Target, the bacterial thiosulfate sulfurtransferase GlpE: MSTFKHLSVDQAQQLLQDDNCQIVDIRDQQSYSLNHIEGATHLHNENVAGFVDAADKNAPLIVYCYHGNSSQGAAQYFANQGFAEVYSMDGGFEQWRQLYPSVSDN

Starting binder, an 80-residue minibinder: SEEEREREREYMRLVEEILEKLRKLIKKKEKREDLTEEEREEVRRLKEKLKKEQKFMEDPDVQLAVLQAFFRIENLLDRI

Predicted complex (target, then binder):
């Protein structure tokens, strides 16, 4: 049985130095547009199937939300889809933005 | 196996039951009312129930339903 792993904000910052690390944001569109981790794909009901179909399932995948709780369920979903190395980021975007830079769609 | 299929059916019933329990809280947030601490704890408890056996589910429809439940919770109930 595949499962996800927990990842701290500091560990996520280090892992994102790897060019092939993937990252997804499951927050609402408005929150994502306002501020998100650089390189994060906004994931939602309409694009999740396309993301799973296109992604490199052997590359690391980081999943984050507001506080790090619901992203665990989403991370488990990706583990069940055959992603080999899936992480949920503890503390979520709210902890990330206190420590590291973020970007805006605007 | 029949045991695996029964486990999937029981889990899907749990997902449906949890979404119904959350329905009142979703309507409350739609009216811009704050959740009480008791209600926030109930949301946390229900999320833990969803996560407990999620990794054992193989049916793609069940897997997607659980993901959609977490998206709904994150976007409507747990944002704050």
């Amino acid at each position: 049985m595949s499962t996800f792993k927990h990842l701290s904000v500091d560990q996520a910052q280090q892992l994102l130095q790897d060019d092939n690390c993937q990252i997804v944001d499951i927050r609402d569109q408005q929150s994502y547009s306002l501020n998100h981790i650089e390189g994060a794909t906004h994931l939602h009901n309409e694009n999740v199937a396309g993301f799973v179909d296109a992604a490199d399932k052997n590359a690391p995948l980081i999943v984050y939300c507001y506080h790090g709780n619901s992203s665990q369920g989403a991370a488990q979903y990706f583990a069940n889809q055959g992603f080999a190395e899936v992480y949920s980021m503890d503390g979520g975007f709210e902890q990330w933005r206190q420590l590291y830079p973020s970007v805006s769609d605007n | 196996s029949e045991e695996e299929r029964e486990r999937e059916r029981e889990y899907m019933r749990l997902v449906e039951e949890i979404l119904e329990k959350l329905r009142k809280l979703i309507k409350k947030k739609e009216k811009r009312e704050d959740l009480t601490e008791e209600e926030r704890e109930e949301v946390r408890r229900l999320k833990e129930k969803l996560k407990k056996e999620q990794k054992f589910m193989e049916d793609p429809d069940v897997q997607l339903a659980v993901l959609q439940a977490f998206f709904r919770i994150e976007n409507l109930l747990d944002r704050i």

The site on GlpE combines a helical stretch from Asn69 to Gln81, neighbouring Val48, and loops carrying Ile26, Asp28, Leu43, Cys65 and Tyr66. The binder meets it mainly through its second and third helices. Every structure and outcome here is a computed prediction, with nothing measured in a laboratory. Changes are always to the binder, and each trial is compared with the working design, the best one so far.

## Trial 1: Q68E, F71M, E74D

Q: On helix 3, Gln68 grazes target Asn45, and Phe71 rests against target Ile26, Leu43, His44 and Asn45. Glu74 contacts target Cys65 and hydrogen-bonds to target Tyr66's backbone and Ser70. How do these changes affect binding strength?

A: Predicted strength increases, and this becomes the working design. Glu68 still grazes Asn45, Met71 keeps Ile26 and Leu43, and Asp74 stays against Cys65, Tyr66 and Ser70. Binder Ile80 now reaches target Glu94. Slimmer or shorter side chains may let the helix settle better, though no single change can take the credit.

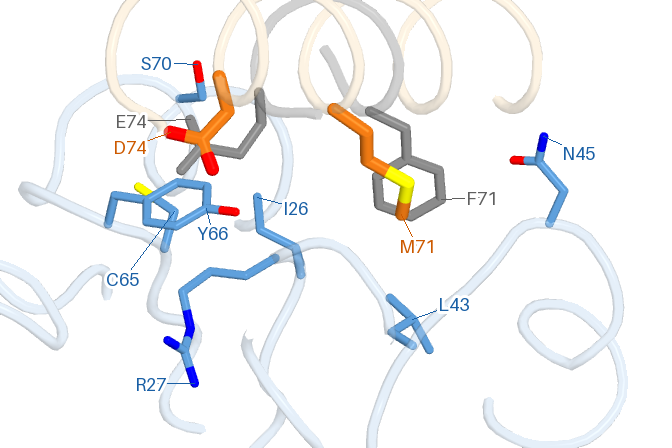
E74D and F71M near target Ile26, Leu43, Tyr66 and Ser70, with old side chains gray, new ones orange and target residues blue. The close-ups each come from a single predicted structure, whose polar contacts are dashed; a bond that most other predictions lack is treated as absent in the text.

## Trial 2: Q54L, I73L, D74W

Q: Gln54, on helix 2, lies against target Gln76 and hydrogen-bonds to target Gly73 and Asn80. Ile73 skims target Ser70, and Asp74 sits against target Cys65, Tyr66 and Ser70. Does the variant gain or lose affinity?

A: It loses a great deal of predicted affinity, and no reliable bound arrangement emerges. Leucine cannot make Gln54's side-chain hydrogen bond, and tryptophan may be too large for position 74.

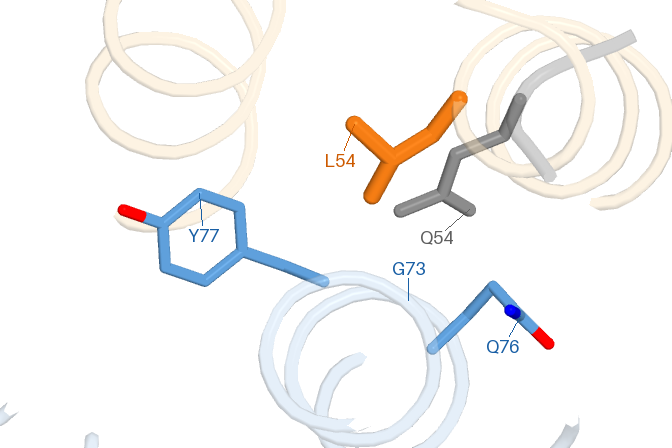
Q54L beside target Gly73, Gln76 and Tyr77.

## Trial 3: L67V, E68I, M71A

Q: Along helix 3, Leu67 nestles against target Val48, Ala74 and Tyr77, Glu68 brushes target Asn45, and Met71 covers target Ile26 and Leu43. Are these changes beneficial, detrimental or neutral?

A: Strongly detrimental in the prediction, which cannot place the binder with confidence. Shortening both Leu67 and Met71 probably leaves the target's hydrophobic patch poorly filled.

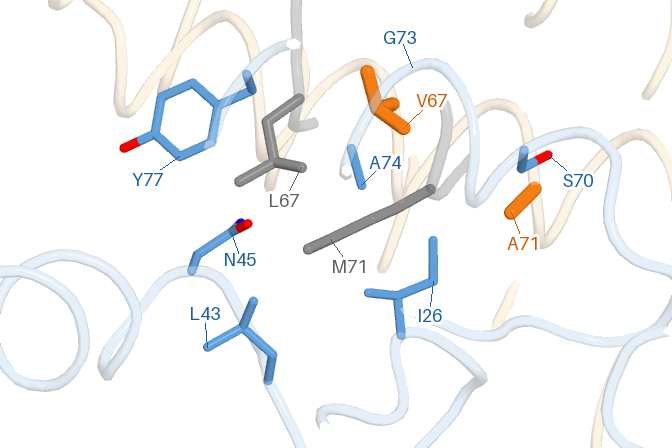
L67V and M71A with target Ile26, Leu43, Ala74 and Tyr77.

## Trial 4: K55E, D78S

Q: Lys55, on helix 2, leans on target Gln76, while Asp78, on helix 3, touches target Tyr66 and His67. Do these changes damage the interface?

A: Yes, predicted binding suffers. Glu55 keeps Gln76, but Ser78 retains only Tyr66, and binder Arg79 loses its salt bridge to target Asp28. The charge reversal at 55 may be unwelcome on this acidic target, although the contacts do not establish a cause.

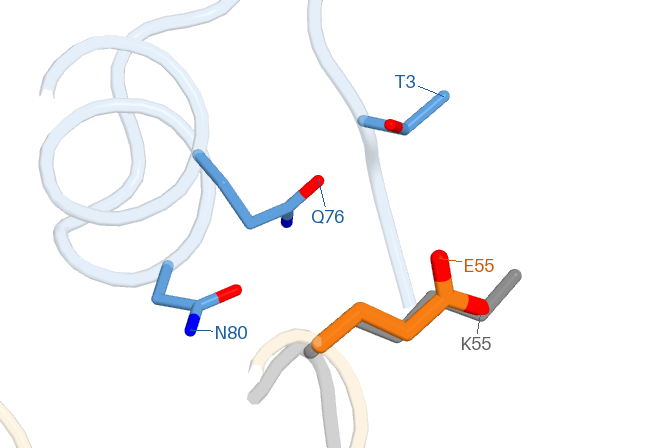
K55E near target Gln76 and Asn80.

## Trial 5: K55E, Q63A

Q: Lys55 rests on target Gln76. Gln63, on helix 3, contacts target Tyr77 and Asn80 and hydrogen-bonds to target Gln81. Would this variant beat the working design?

A: Probably not; it is predicted to fall far short, with no dependable docking. Alanine cannot bond to Gln81 through its side chain, which may compound any cost of the charge reversal.

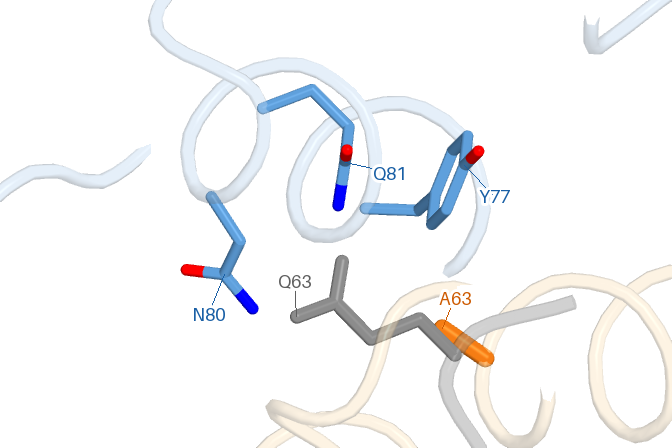
Q63A facing target Tyr77, Asn80 and Gln81.

## Trial 6: K55E, M71F, N75D

Q: Lys55 meets target Gln76, Met71 meets target Ile26 and Leu43, and Asn75, on helix 3, hydrogen-bonds to target Tyr66. How would you characterise the outcome?

A: Predicted binding is severely impaired, and the binder's placement is uncertain. Phe71 is present in the starting design, which docks, so it is unlikely to explain this alone. The added negative charges may act together, with Asp75 probably close to target Asp28.

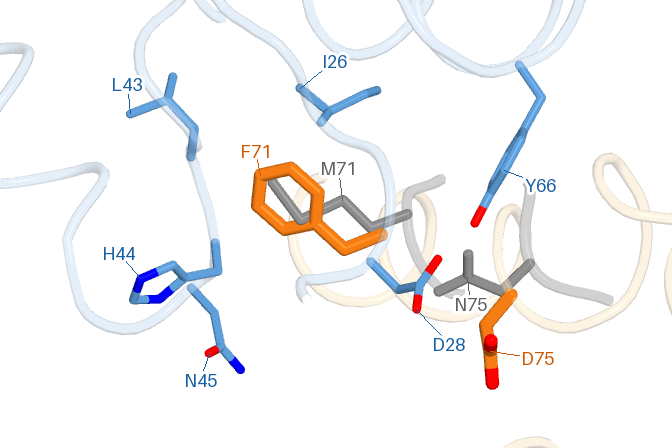
M71F and N75D near target Ile26, Asp28, Leu43 and Tyr66.

## Trial 7: L64F, L67E

Q: Leu64 and Leu67, on helix 3, both press against target Val48 and Tyr77, and Leu67 also reaches target Ala74. What is the impact on binding strength?

A: Predicted strength drops sharply, leaving no trustworthy complex. Burying glutamate's charge among nonpolar groups is probably costly, and the larger Phe64 may add crowding.

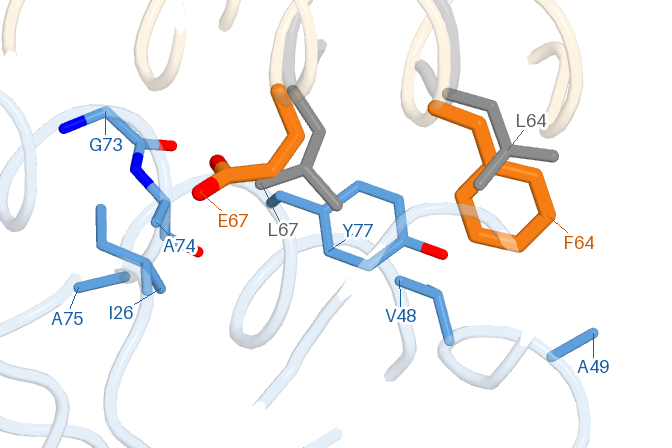
L67E and L64F laid onto the earlier design's pose, near target Val48, Ala74 and Tyr77.

## Trial 8: F56V, Q63M, F70S

Q: Phe56, on helix 2, touches target Met1, and Gln63 hydrogen-bonds to target Gln81. Phe70, on helix 3, lies over target Gly73, with a backbone hydrogen bond to target Ser70. Is affinity gained or lost?

A: Much of the predicted affinity is lost, and no clear binding mode remains. Glycine leaves room that a large ring can fill and serine likely cannot. Methionine also lacks the amide that bonds to Gln81.

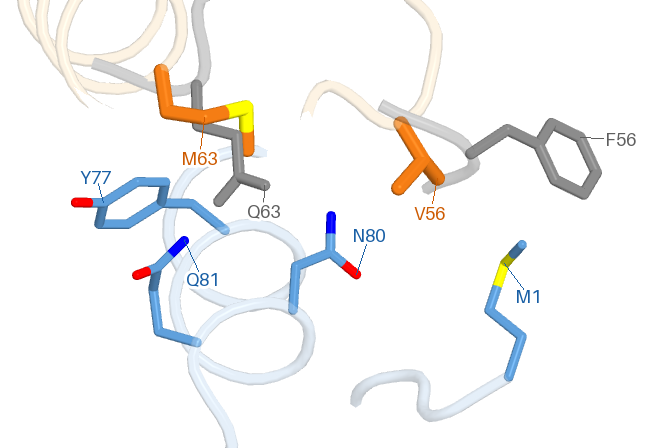
Q63M and F56V with target Met1, Tyr77 and Gln81.

## Trial 9: K55R, L64D, M71N

Q: Lys55 contacts target Gln76, Leu64 contacts target Val48 and Tyr77, and Met71 contacts target Ile26 and Leu43. Which label fits: beneficial, detrimental or neutral?

A: Highly detrimental, by prediction, with the binder's position unresolved. Arginine preserves the charge at 55, so the likelier problem is putting short polar groups at 64 and 71, against hydrophobic surface.

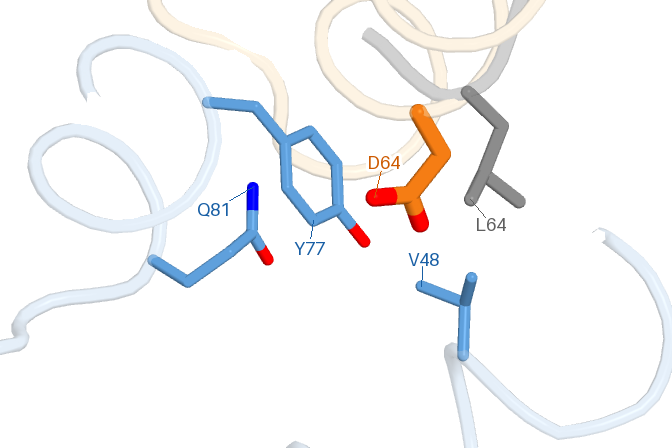
L64D laid onto the earlier design's pose, beside target Val48, Tyr77 and Gln81.

## Trial 10: Q54H, I73L, R79L

Q: Gln54 hydrogen-bonds to target Gly73 and Asn80, and Ile73 skims target Ser70. Arg79, in the tail after helix 3, forms a salt bridge with target Asp28 and hydrogen bonds with target Gln30 and Tyr66. Do these changes harm the interface?

A: Yes, binding is expected to suffer badly, and no convincing complex forms. Leucine cannot reproduce arginine's polar contacts, and histidine may not match glutamine's reach, but their separate costs are unknown.

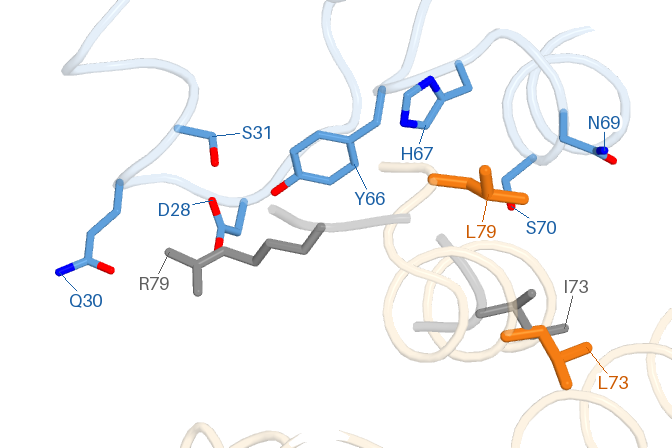
R79L and I73L laid onto the earlier design's pose, near target Asp28, Gln30, Tyr66 and Ser70.

## Trial 11: K47R, E68Q

Q: Lys47, on helix 2, hydrogen-bonds to target Asn69, and Glu68 barely reaches target Asn45. If built, would this variant outperform the working design?

A: Most likely, yes, according to the prediction, and it becomes the working design. Arg47 keeps the hydrogen bond and also lies against Asn69, while the restored Gln68 still only grazes Asn45. Arginine's broad tip may fit better, or removing a negative charge may help.

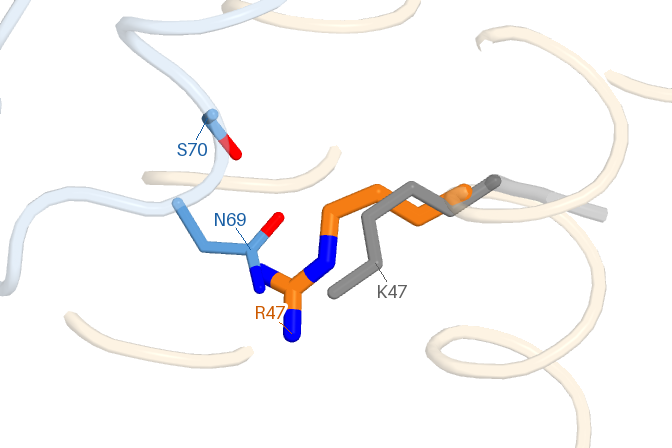
K47R beside target Asn69 and Ser70.

## Trial 12: K51Q, D78S

Q: Lys51, on helix 2, hydrogen-bonds to target Asn69 and Gln72, and Asp78 touches target Tyr66 and His67. How is the binding outcome best described?

A: Predicted binding is about unchanged, so the working design stays. Gln51 only brushes its former partners, and Ser78 loses His67. Binder Asp74 gains a hydrogen bond to target Tyr66's backbone, which may compensate.

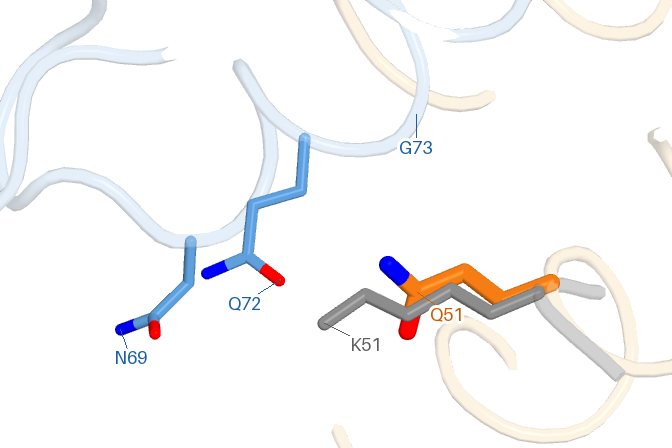
K51Q near target Asn69, Gln72 and Gly73.

## Trial 13: Q63A, Q68E, D78S

Q: Gln63 rests on target Tyr77 and bonds to target Gln81, Gln68 grazes target Asn45, and Asp78 meets target Tyr66 and His67. What happens to binding strength?

A: Predicted strength decreases. Ala63 keeps Tyr77 but loses Gln81, Glu68 remains marginal, and Ser78 loses His67. Binder Arg79 also lets go of target Asp28 and Gln30. Since D78S is tolerated in trial 12, the lost Gln81 bond or the charge at 68 is more suspect.

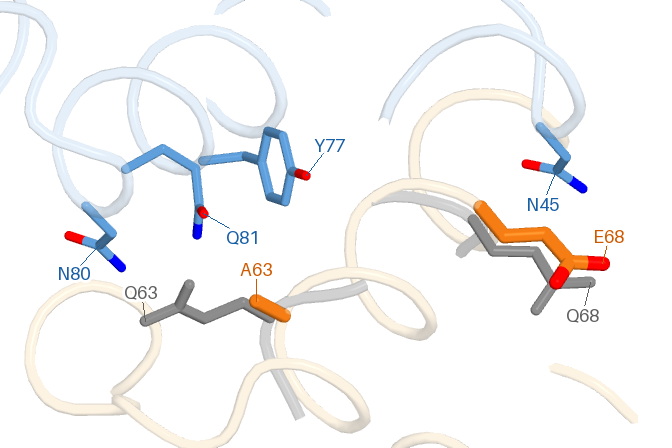
Q63A and Q68E with target Asn45, Tyr77 and Gln81.

## Trial 14: E48I, I73L

Q: Glu48, on helix 2, just reaches target Asn69, and Ile73, on helix 3, just reaches target Ser70. Does this pair gain or lose affinity?

A: It loses predicted affinity. Ile48 makes no lasting contact, and Leu73 still skims Ser70. Elsewhere, binder Arg47 gains a hydrogen bond to target Ser70, and binder Leu64 leaves target Tyr77. The helices may shift slightly, but these contacts explain little.

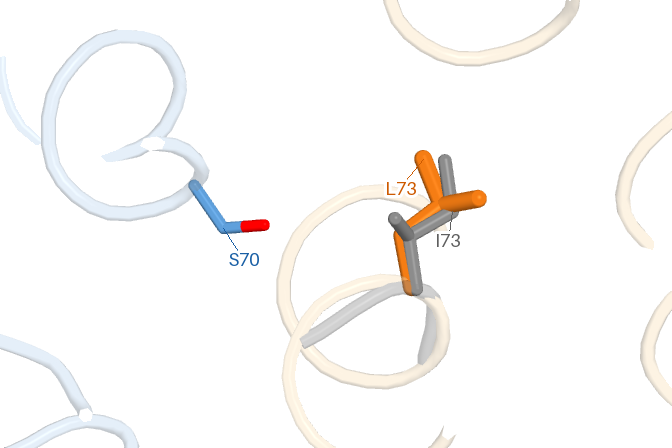
I73L next to target Ser70.

## Trial 15: Q63A, I80Q

Q: Gln63 contacts target Tyr77 and Gln81, and Ile80, the binder's last residue, rests against target Glu94. Is this pair beneficial, detrimental or neutral?

A: Detrimental, as modelled. Ala63 again keeps only Tyr77, and Gln80 finds no stable partner, though binder Phe56 gains contact with target Met1. Every variant lacking Gln63 fares worse, suggesting that its hydrogen bond matters, although it is never changed alone.

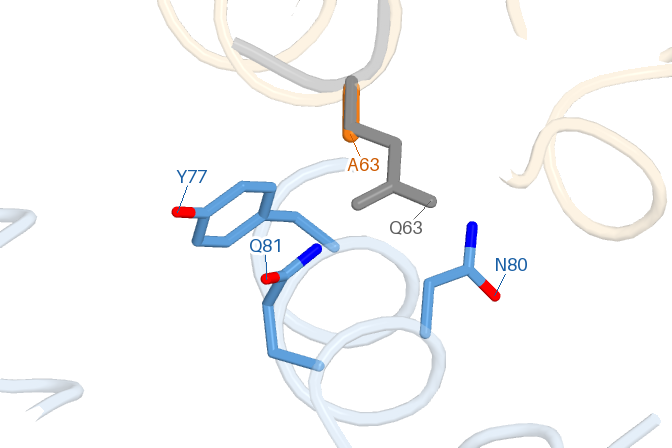
Q63A beside target Tyr77, Asn80 and Gln81.

## Trial 16: R47L, N75D, D78S

Q: Arg47 hydrogen-bonds to target Asn69, Asn75 to target Tyr66 and Asp28's backbone, and Asp78 touches target Tyr66 and His67. Is the interface damaged?

A: No, predicted binding roughly holds, and the working design stays. Leu47 still lies against Asn69, Asp75 sits near the like-charged Asp28, and binder Arg79 loses its salt bridge. New contacts, from binder Met71 to target His44 and binder Asp74 to target Tyr66's backbone, may offset this. Ser78 also removes a negative charge as Asp75 adds one.

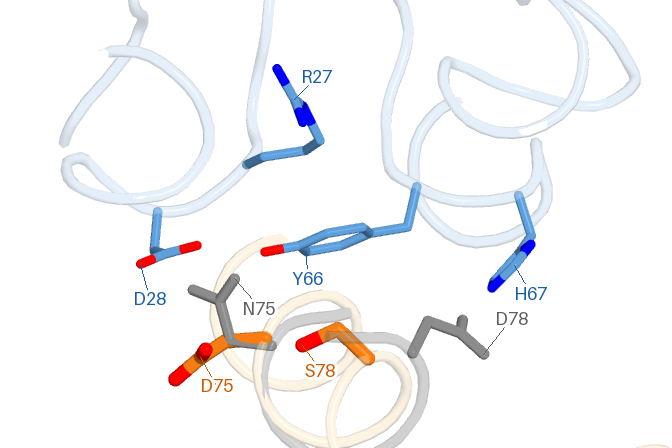
N75D and D78S near target Asp28, Tyr66 and His67.

## Trial 17: R44E, E58K, D78S

Q: Arg44, on helix 2, has no lasting target contact. Glu58, in the following loop, brushes target Met1, and Asp78 meets target Tyr66 and His67. Would this variant beat the working design?

A: Probably not; they are predicted to be about even. Both charge reversals stay peripheral, and Ser78 keeps only Tyr66. Binder Asp74 again bonds to target Tyr66's backbone while binder Arg79 loses its salt bridge. That bridge thus seems dispensable here, and its loss is unlikely to explain trials 4 and 13 alone.

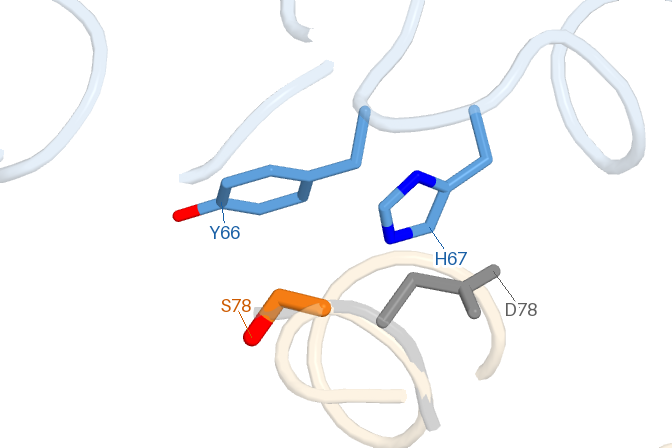
D78S beside target Tyr66 and His67.

## The resulting design

The best design comes from trial 11 and carries K47R, F71M and E74D. It is predicted to bind far better than the start, with a confidently modelled interface.

Its sequence: SEEEREREREYMRLVEEILEKLRKLIKKKEKREDLTEEEREEVRRLREKLKKEQKFMEDPDVQLAVLQAFMRIDNLLDRI

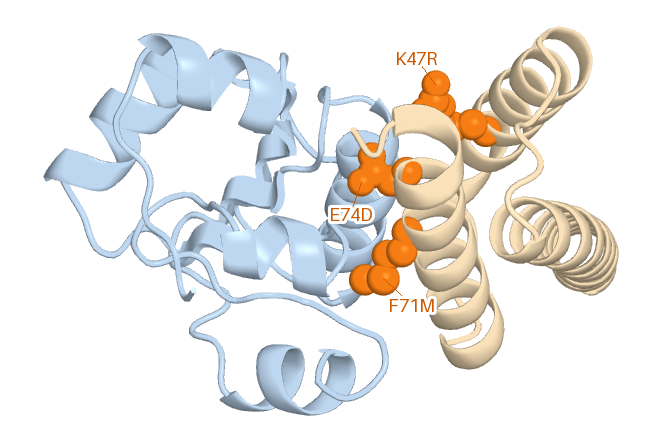
The whole final complex, with the target pale blue, the binder pale orange and side chains that differ from the start as orange spheres.

## What this target wants

The predictions favor a hydrophobic face on helix 3: leucines at 64 and 67 against target Val48 and Tyr77, phenylalanine at 70 over target Gly73, and methionine at 71 against target Ile26 and Leu43. Variants that shrink these residues or make them polar all fare far worse.

Around that face, they favor glutamines at 54 and 63 to hydrogen-bond with target Gly73 and Gln81, and a compact aspartate at 74 beside target Tyr66. The best design also has Arg47 at target Asn69, Lys55 at target Gln76, and Arg79 by target Asp28, although leucine at 47 and loss of the salt bridge can be tolerated. Positions 44, 51, 58 and 78 also appear forgiving.

The predictions argue against tryptophan at 74, glutamate at 55, and leucine at 73 or 79. Because changes always come in groups, each single-position preference remains an inference.